Mutations in a nanobody against rat CD8 alpha

The target is the Ig-like V-type domain of the rat T-cell surface glycoprotein CD8 alpha chain.

Target sequence: QLQLSPKKVDAEIGQEVKLTCEVLRDTSQGCSWLFRNSSSELLQPTFIIYVSSSRSKLNDILDPNLFSARKENNKYILTLSKFSTKNQGYYFCSITSNSVMYFS

Starting nanobody, numbered sequentially along the chain: QLQLQESGPGLVKPSETLSLTCTVSGGSISALFYAWGWIRQPPGKGLEWIGHIFDLDLAFYNPSLENRVTISVDTSKNQFSLKLSSVTAADTAVYYCAREDLLRNYYDHRGQGTLVTVSS

Predicted starting complex, target first:
Amino acid sequence: QLQLSPKKVDAEIGQEVKLTCEVLRDTSQGCSWLFRNSSSELLQPTFIIYVSSSRSKLNDILDPNLFSARKENNKYILTLSKFSTKNQGYYFCSITSNSVMYFS
Amino acid sequence: QLQLQESGPGLVKPSETLSLTCTVSGGSISALFYAWGWIRQPPGKGLEWIGHIFDLDLAFYNPSLENRVTISVDTSKNQFSLKLSSVTAADTAVYYCAREDLLRNYYDHRGQGTLVTVSS
């Protein structure tokens, strides 16, 4: 019920990369993007960004000029404005419930 | 005052399943921007990440354990759990449950730990 596209990207350093997570049915829920680096010994994925129709929340340690996301109807789009070797790896999206309010 | 407390048997026989529960109090396991995880420390060794569960149902595991490990959540009890199958003496360790702050990339709360010994 989620479709990630593209399934693979051969990106050049400095290239803009867009990844899309598409749900089969439109929802008011948000989407969370996570990343697992392929060139690192890090076993644990990194949370990138949460996005919904009303808001977004980037991981505090990430650069907002390099990572952004938006929701367009039933598509959640992650944009990496400038690809580097640190971004090589696997990206995951997950539909996140808004049933619990969190303010930081 | 968020608190995490491990519970479960301290002695497990080889080839059986190690099963632990972490009870969360003073906060909700459903809160956004956290992951709920398990780490362990075998005797005389460093900390080893076992895995965590995100968004109540998306789990990530240490590849070395992936075939044997399951992390799950019970929201009605405000608990999450670890099951590790087919244990051997190498699985003897102090096990900790923990909450990861996903926005700051660190564990901000951890249980006191529980020793699990695998022995005949």
């Amino acid at each position: 019920q989620l479709q990630l596209s593209p399934k693979k990207v051969d990106a050049e350093i400095g290239q803009e990369v867009k990844l899309t997570c598409e749900v089969l049915r439109d929802t008011s829920q948000g989407c969370s993007w996570l990343f697992r680096n392929s060139s690192s010994e890090l076993l644990q994925p990194t949370f990138i960004i949460y996005v919904s129709s009303s808001r977004s929340k980037l991981n505090d340690i990430l650069d907002p000029n390099l990572f952004s996301a938006r929701k367009e109807n039933n598509k959640y789009i992650l944009t990496l404005s400038k690809f580097s070797t640190k971004n090589q790896g696997y990206y995951f999206c997950s539909i996140t419930s808004n049933s619990v309010m969190y303010f930081s | 005052q968020l608190q995490l407390q491990e519970s479960g048997p301290g002695l497990v026989k080889p080839s059986e399943t190690l099963s632990l529960t972490c009870t969360v109090s003073g906060g909700s396991i459903s809160a956004l921007f956290y992951a709920w995880g398990w780490i362990r420390q075998p005797p005389g060794k460093g900390l080893e990440w076992i895995g965590h569960i995100f968004d109540l149902d998306l789990a990530f595991y240490n590849p070395s354990l992936e075939n044997r490990v399951t992390i799950s959540v019970d929201t009605s009890k405000n608990q999450f759990s670890l099951k590790l199958s087919s244990v051997t003496a190498a699985d003897t360790a102090v096990y900790y449950c923990a909450r990861e702050d996903l926005l700051r990339n660190y564990y901000d709360h951890r249980g006191q730990g529980t020793l699990v010994t695998v022995s005949s």

Every structure and every verdict on binding here comes from a computed prediction of the interface, not a measurement.

1. The binder receives asparagine in place of Leu102, a CDR3 residue that rests against target Phe47 and hydrogen-bonds through its backbone to target Asn59. For this binder, the mutation is predicted to hinder binding severely. No reliable bound arrangement emerges, perhaps because a polar amide covers the aromatic ring poorly. The starting design remains the parent.

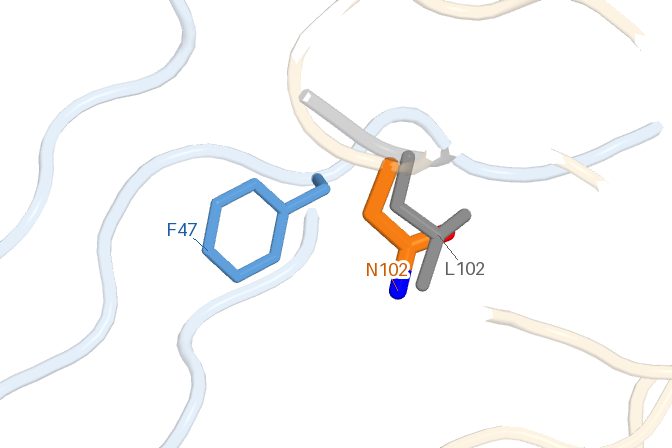
Asparagine (orange) in place of Leu102 (gray), with target Phe47 (blue). Throughout, dashed lines are the polar contacts of just the one model drawn; the text follows the consensus of the predictions, so the two can differ.

2. This variant has aspartate in place of Ser30 in CDR1 and tyrosine in place of Leu58 in CDR2. The old residues graze target Val100 and Ser94, respectively. As modelled, the pair renders the binder about as sticky toward the target as before. Asp30 finds no lasting partner, while Tyr58 lies against target Phe92 and Ser94 without evident benefit. The parent stays.

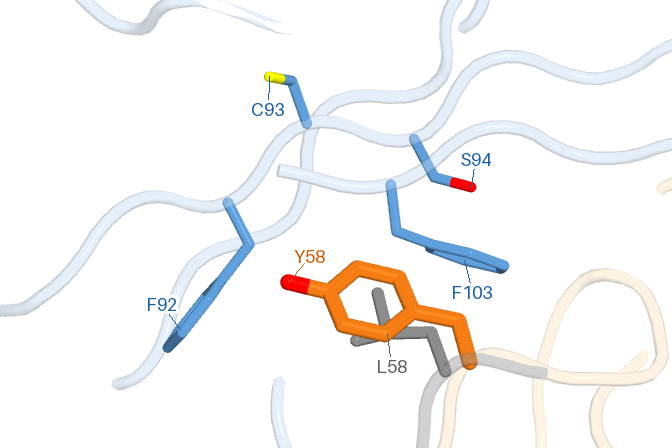
Tyrosine in place of Leu58, with target Phe92, Ser94 and Phe103.

3. CDR3 takes aspartate in place of Leu103 and glycine in place of Arg104. The leucine touches target Phe47 and Lys57 and pairs backbones with target Asp60, which the arginine holds in a salt bridge. In this model, the mutations appear to leave the binder far worse at binding, and both are dropped. The complex is uncertain; lost nonpolar contact and a less favorable charge near target Asp60 could both contribute.

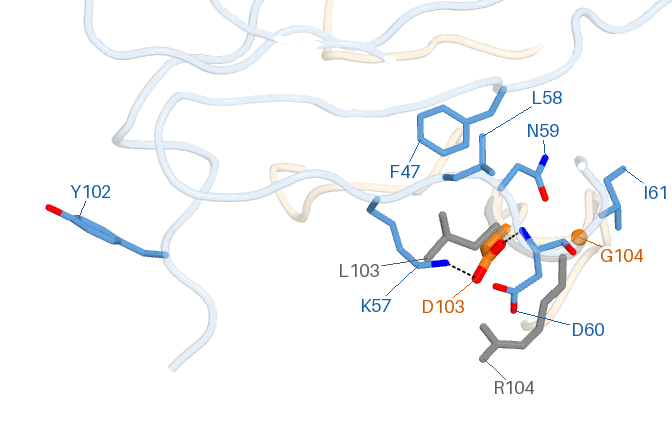
Aspartate and glycine in place of Leu103 and Arg104, with target Phe47, Lys57 and Asp60.

4. Glutamate goes in place of Asp55, which hydrogen-bonds from CDR2 to target Ser94 and Thr96, and threonine in place of Tyr106, a CDR3 residue without a regular partner. Against the parent, the variant's predicted binding is judged about equivalent, and it is set aside. Glu55 bonds to target Ser32 and Ser94, so the longer acid seems an adequate substitute. Thr106 stays unengaged.

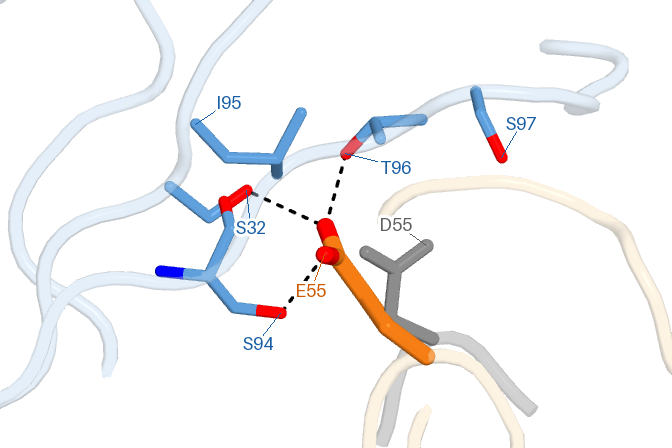
Glutamate in place of Asp55, with target Ser32, Ser94 and Thr96.

5. The mutations are serine in place of Asp55, the partner of target Ser94 and Thr96, and proline in place of Tyr107, which hydrogen-bonds from CDR3 to target Gln44. If both are made, the binder is expected to bind worse, so the parent stands. Neither new residue keeps those hydrogen bonds, and binder His52 leaves target Pro45. Any of these losses could matter.

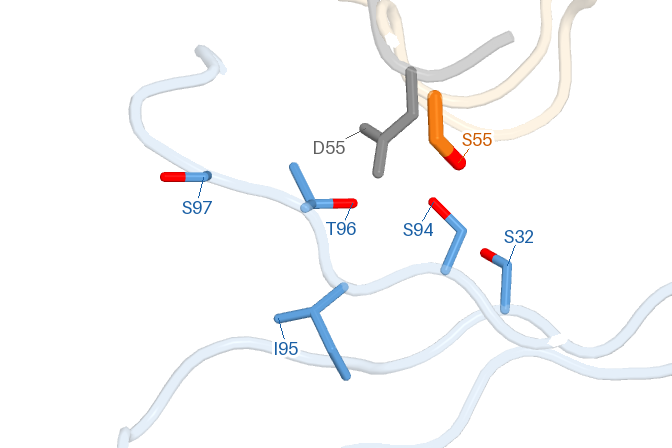
Serine in place of Asp55, with target Ser94 and Thr96.

6. The binder carries lysine in place of Asp55 and phenylalanine in place of Leu58, both positions bordering target Ser94. The combination is computed to be roughly neutral for binding and is not kept. Lys55 bonds to the backbone of target Ser94, and Phe58 meets target Leu34, Phe92 and Ser94. Hydrogen bonding may matter more than charge at position 55, though the added ring could mask a cost.

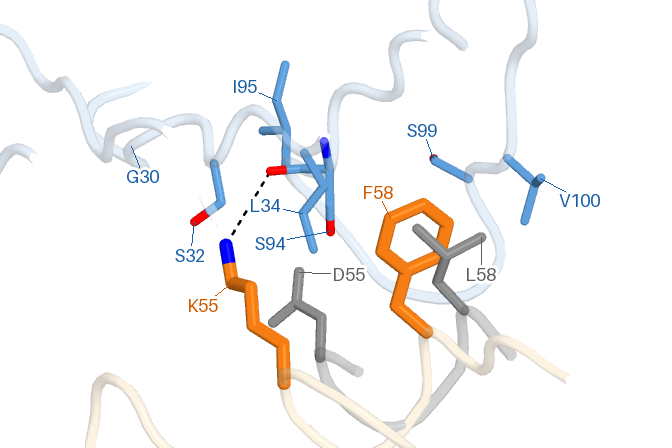
Lysine and phenylalanine in place of Asp55 and Leu58, with target Leu34 and Ser94.

7. CDR1 takes glutamine in place of Leu32, which only brushes target Arg55, Thr96 and Ser97. For this binder, the mutation helps predicted binding, and the variant becomes the parent. Gln32 hydrogen-bonds to target Arg55, while binder Trp49 and Tyr107 settle against target Pro45 and Gln44, respectively. An amide plausibly suits this polar patch because it can accept a bond from arginine.

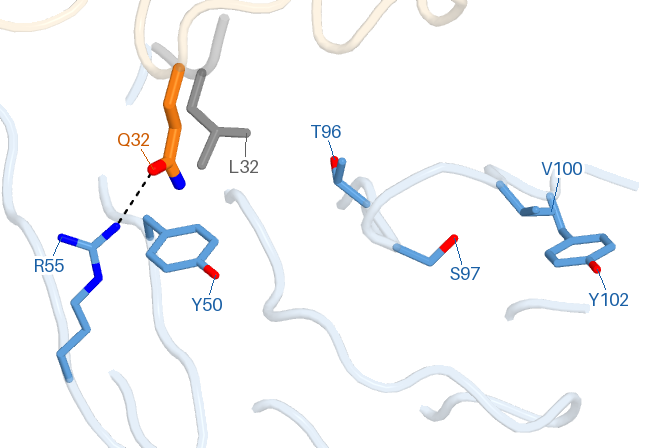
Glutamine in place of Leu32, with target Arg55, Thr96 and Ser97.

8. This variant has methionine in place of Phe60, a CDR2 residue covering target Leu34, Pro45 and Phe92, and isoleucine in place of Leu103, beside target Phe47 and Lys57. In the prediction, the pair renders the binder less sticky, and neither is retained. Ile103 keeps the leucine's contacts, but Met60 misses target Leu34, and binder Asn105 loses its bond to target Asn59. The missing ring or isoleucine's branching near the backbone may be responsible.

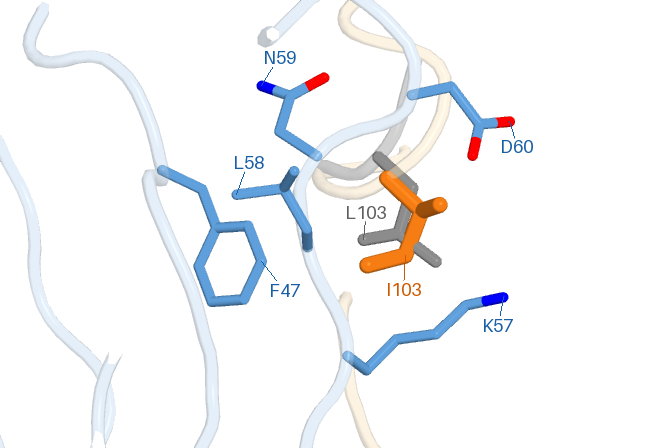
Isoleucine in place of Leu103, with target Phe47, Lys57 and Asp60.

9. Histidine goes in place of Leu102, which sits against target Phe47. In this model, the mutation appears to leave the binder much worse at binding, and the parent is unchanged. The variant cannot be placed on the target with confidence. Together with the asparagine result, this suggests that the site needs leucine's nonpolar character, its shape, or both.

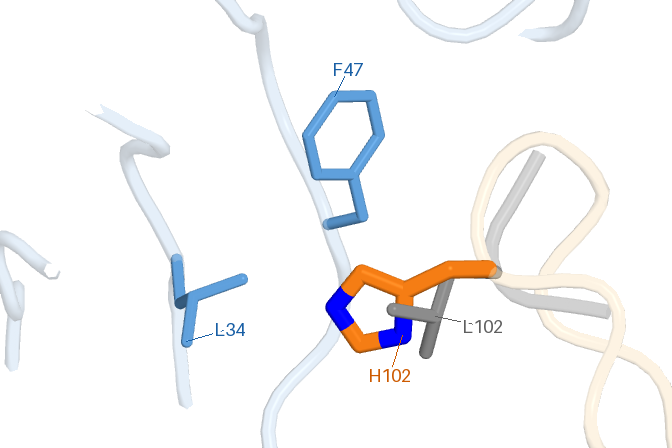
Histidine in place of Leu102, with target Leu34 and Phe47.

10. The binder receives glutamine in place of Phe33 in CDR1 and aspartate in place of Leu103. Both old residues contact target Phe47 and Lys57, and the phenylalanine also reaches target Tyr50. Compared with the parent, the variant's predicted binding is judged far worse, and it is discarded. There is no dependable structure to inspect, but polar replacements probably suit this aromatic patch poorly.

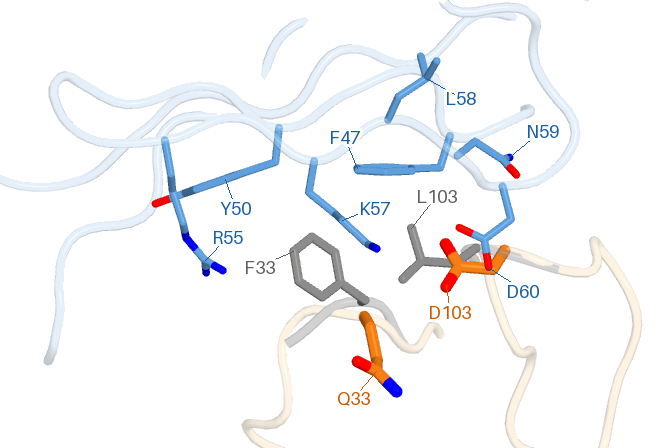
Glutamine and aspartate in place of Phe33 and Leu103, overlaid on the parent's pose, with target Phe47, Tyr50 and Lys57.

11. The mutations are threonine in place of His52, which touches target Pro45 from CDR2, and lysine in place of the unengaged Tyr106. With both made, the binder is expected to bind better, and this becomes the parent. Thr52 hydrogen-bonds to target Gln44, and binder Phe54 trades target Ser32, Phe47 and Ser94 for Pro45. Lys106 has no stable contact, making the new bond a plausible cause, though the mutations are not tested separately.

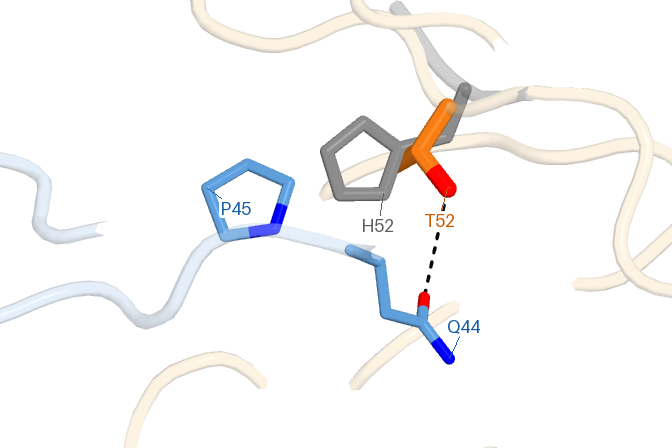
Threonine in place of His52, with target Gln44 and Pro45.

12. Methionine goes in place of Phe33, which lies against target Phe47, Tyr50 and Lys57, and leucine in place of Asp55, bonded to target Ser94. The pair is predicted to be strongly unfavorable for binding and is dropped. Met33 misses target Lys57, Leu55 touches target Ser32 and Thr96 without hydrogen bonding, and binder Asn105 loses its bond to target Asn59. Aromatic and polar losses may add up.

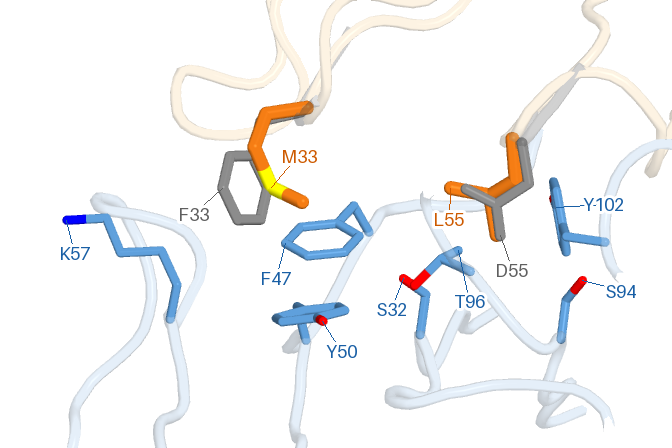
Methionine and leucine in place of Phe33 and Asp55, with target Phe47, Tyr50, Lys57 and Ser94.

13. Leucine returns in place of Gln32, the partner of target Arg55, alongside serine in place of Asn105, a CDR3 residue that touches target Thr46 and Ile61 and bonds to target Asn59. For this binder, the pair is about binding-neutral in the model, so the parent stays. Leu32 meets target Thr96, and Ser105 keeps only the hydrogen bond. Since glutamine helped earlier, serine may be offsetting its removal, though the contacts do not show how.

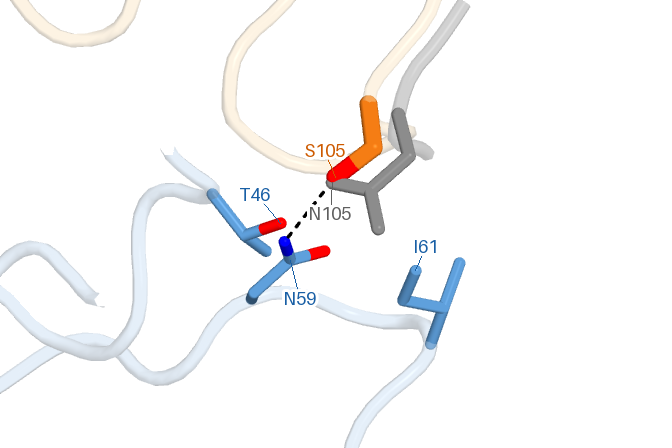
Serine in place of Asn105, with target Thr46, Asn59 and Ile61.

14. CDR3 takes leucine in place of Glu100, which lightly touches target Gln44. As computed, the mutation renders the binder neither appreciably more nor less sticky, and it is not kept. Leu100 makes the same marginal contact, with small gains and losses elsewhere. The negative charge seems dispensable here.

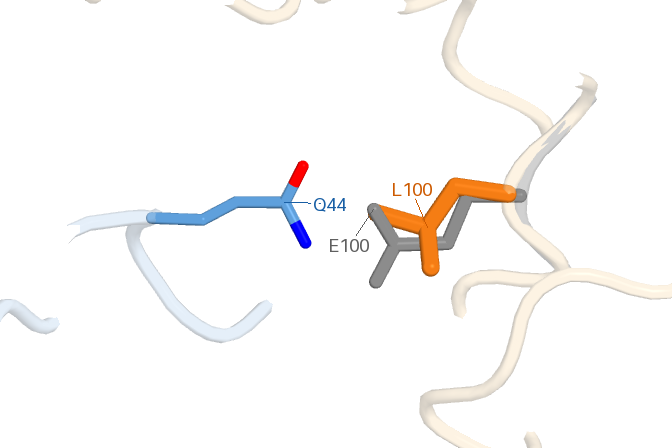
Leucine in place of Glu100, with target Gln44.

15. This variant has glutamine in place of Asp57, a CDR2 residue skimming target Thr96 and Asn98, and methionine in place of Leu103, against target Phe47, Lys57 and Asp60. In this model, the binder appears little better or worse at binding, and the parent stands. Gln57 bonds to target Ser94 and the Ile95 backbone. Met103 preserves the leucine's contacts and adds target Asn59, suggesting that a flexible nonpolar chain fits.

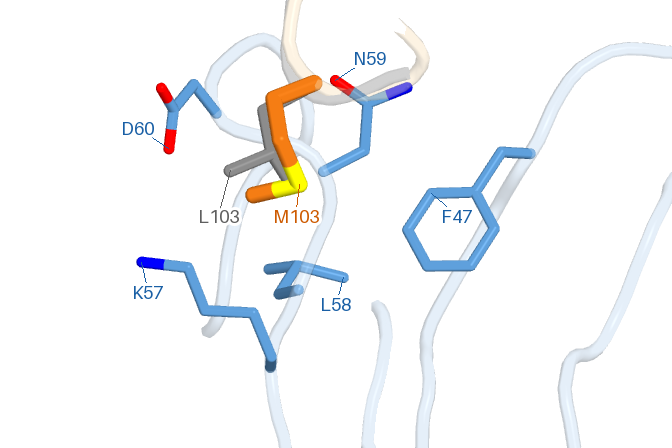
Methionine in place of Leu103, with target Phe47, Lys57, Asn59 and Asp60.

16. CDR2 receives arginine in place of Asp57, at the fringe of target Thr96 and Asn98, and phenylalanine in place of Tyr61, which lacks a consistent contact. Set against the parent, the variant's modelled binding is judged similar, and neither mutation is adopted. Arg57 bonds to the backbone of target Ile95, and Phe61 stays free. Position 57 seems tolerant of either charge.

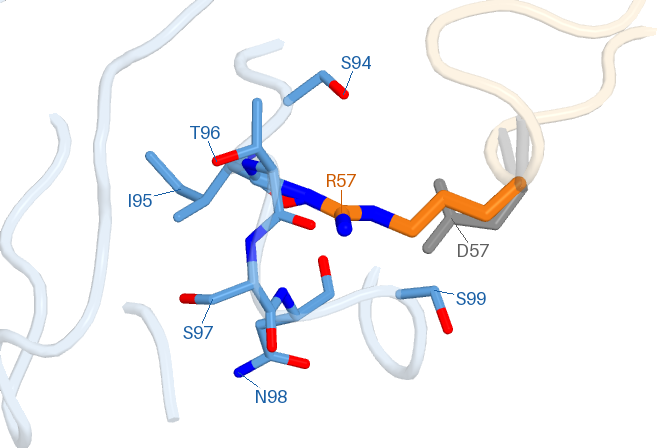
Arginine in place of Asp57, with target Ile95, Thr96 and Asn98.

17. Valine goes in place of Glu100, which grazes target Gln44, and serine in place of Asn105, which contacts target Thr46, Asn59 and Ile61. If both are made, the binder is predicted to bind better, so they are carried forward. Val100 and Thr52 press against target Gln44, and Ser105 keeps the bond to target Asn59. Binder Trp49 gains target Leu42, and the binder's Tyr61 backbone bonds to target Arg36. Smaller side chains may allow closer seating, but neither earns the credit alone.

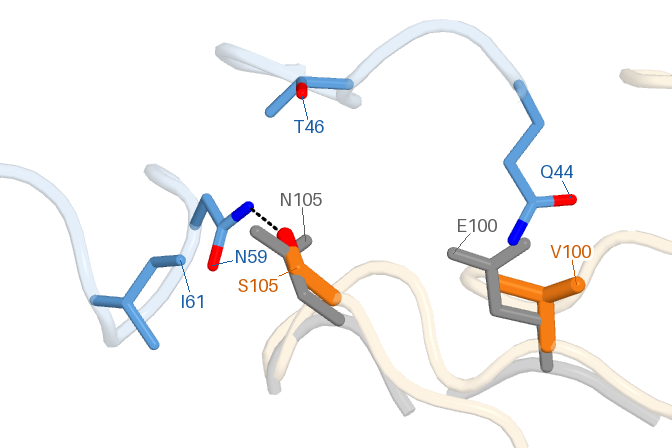
Valine and serine in place of Glu100 and Asn105, with target Gln44 and Asn59.

18. The binder carries isoleucine in place of Asp55, which hydrogen-bonds to target Ser94, and histidine in place of Leu58, which leans on that serine. The pair is computed to be unfavorable for binding and is rejected. Ile55 holds no lasting contact, His58 shifts to target Phe103, and binder Tyr107 stops resting on target Gln44. Losing the hydrogen bond likely contributes.

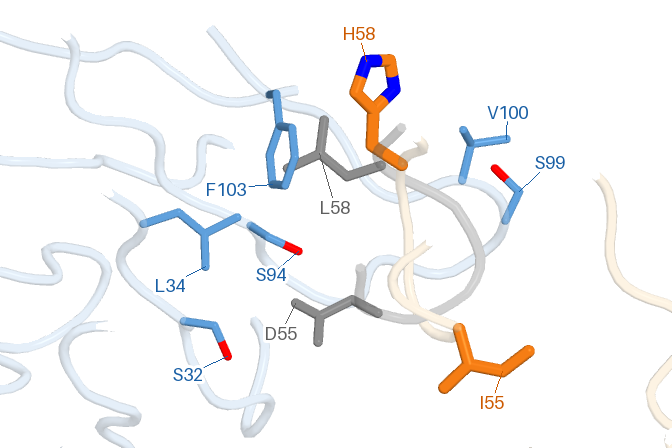
Isoleucine and histidine in place of Asp55 and Leu58, with target Ser94 and Phe103.

The best design overall is variant 17, carrying Gln32, Thr52, Val100, Ser105 and Lys106. Its interface is modelled with confidence, and its predicted binding is far better than the starting design's.

Final sequence: QLQLQESGPGLVKPSETLSLTCTVSGGSISAQFYAWGWIRQPPGKGLEWIGTIFDLDLAFYNPSLENRVTISVDTSKNQFSLKLSSVTAADTAVYYCARVDLLRSKYDHRGQGTLVTVSS

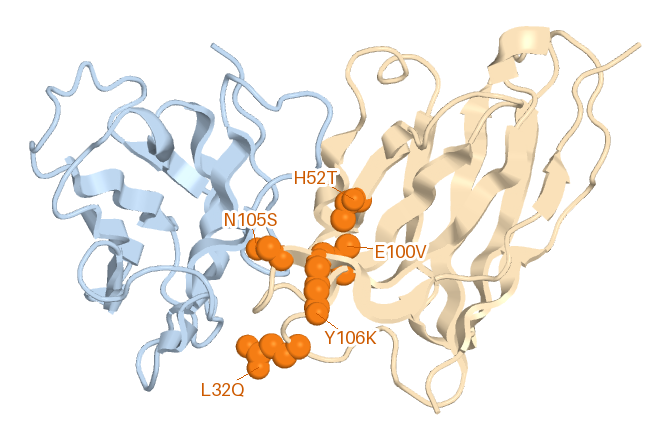
The final complex, with the target pale blue, the binder pale orange and the mutated side chains as orange spheres.

The predictions favor nonpolar cover for target Phe47: an aromatic ring at binder position 33, leucine at 102, and leucine or methionine at 103, beside the salt bridge from Arg104 to target Asp60. Binder Trp49, Phe54 and Phe60 form a second aromatic cluster around target Pro45. The favored design adds compact residues at 52 and 100 against target Gln44, and hydrogen-bonding side chains at 32 and 105.

At binder position 55, variants that keep a hydrogen bond to target Ser94 hold their predicted binding and those that lose it decline, though each carries a second mutation. The predictions argue against giving up that bond, placing polar residues at 102 or 103, or removing the rings at 33 and 60; of these, only position 102 is tested alone. Extra contacts from positions 57 and 58 bring no clear predicted gain.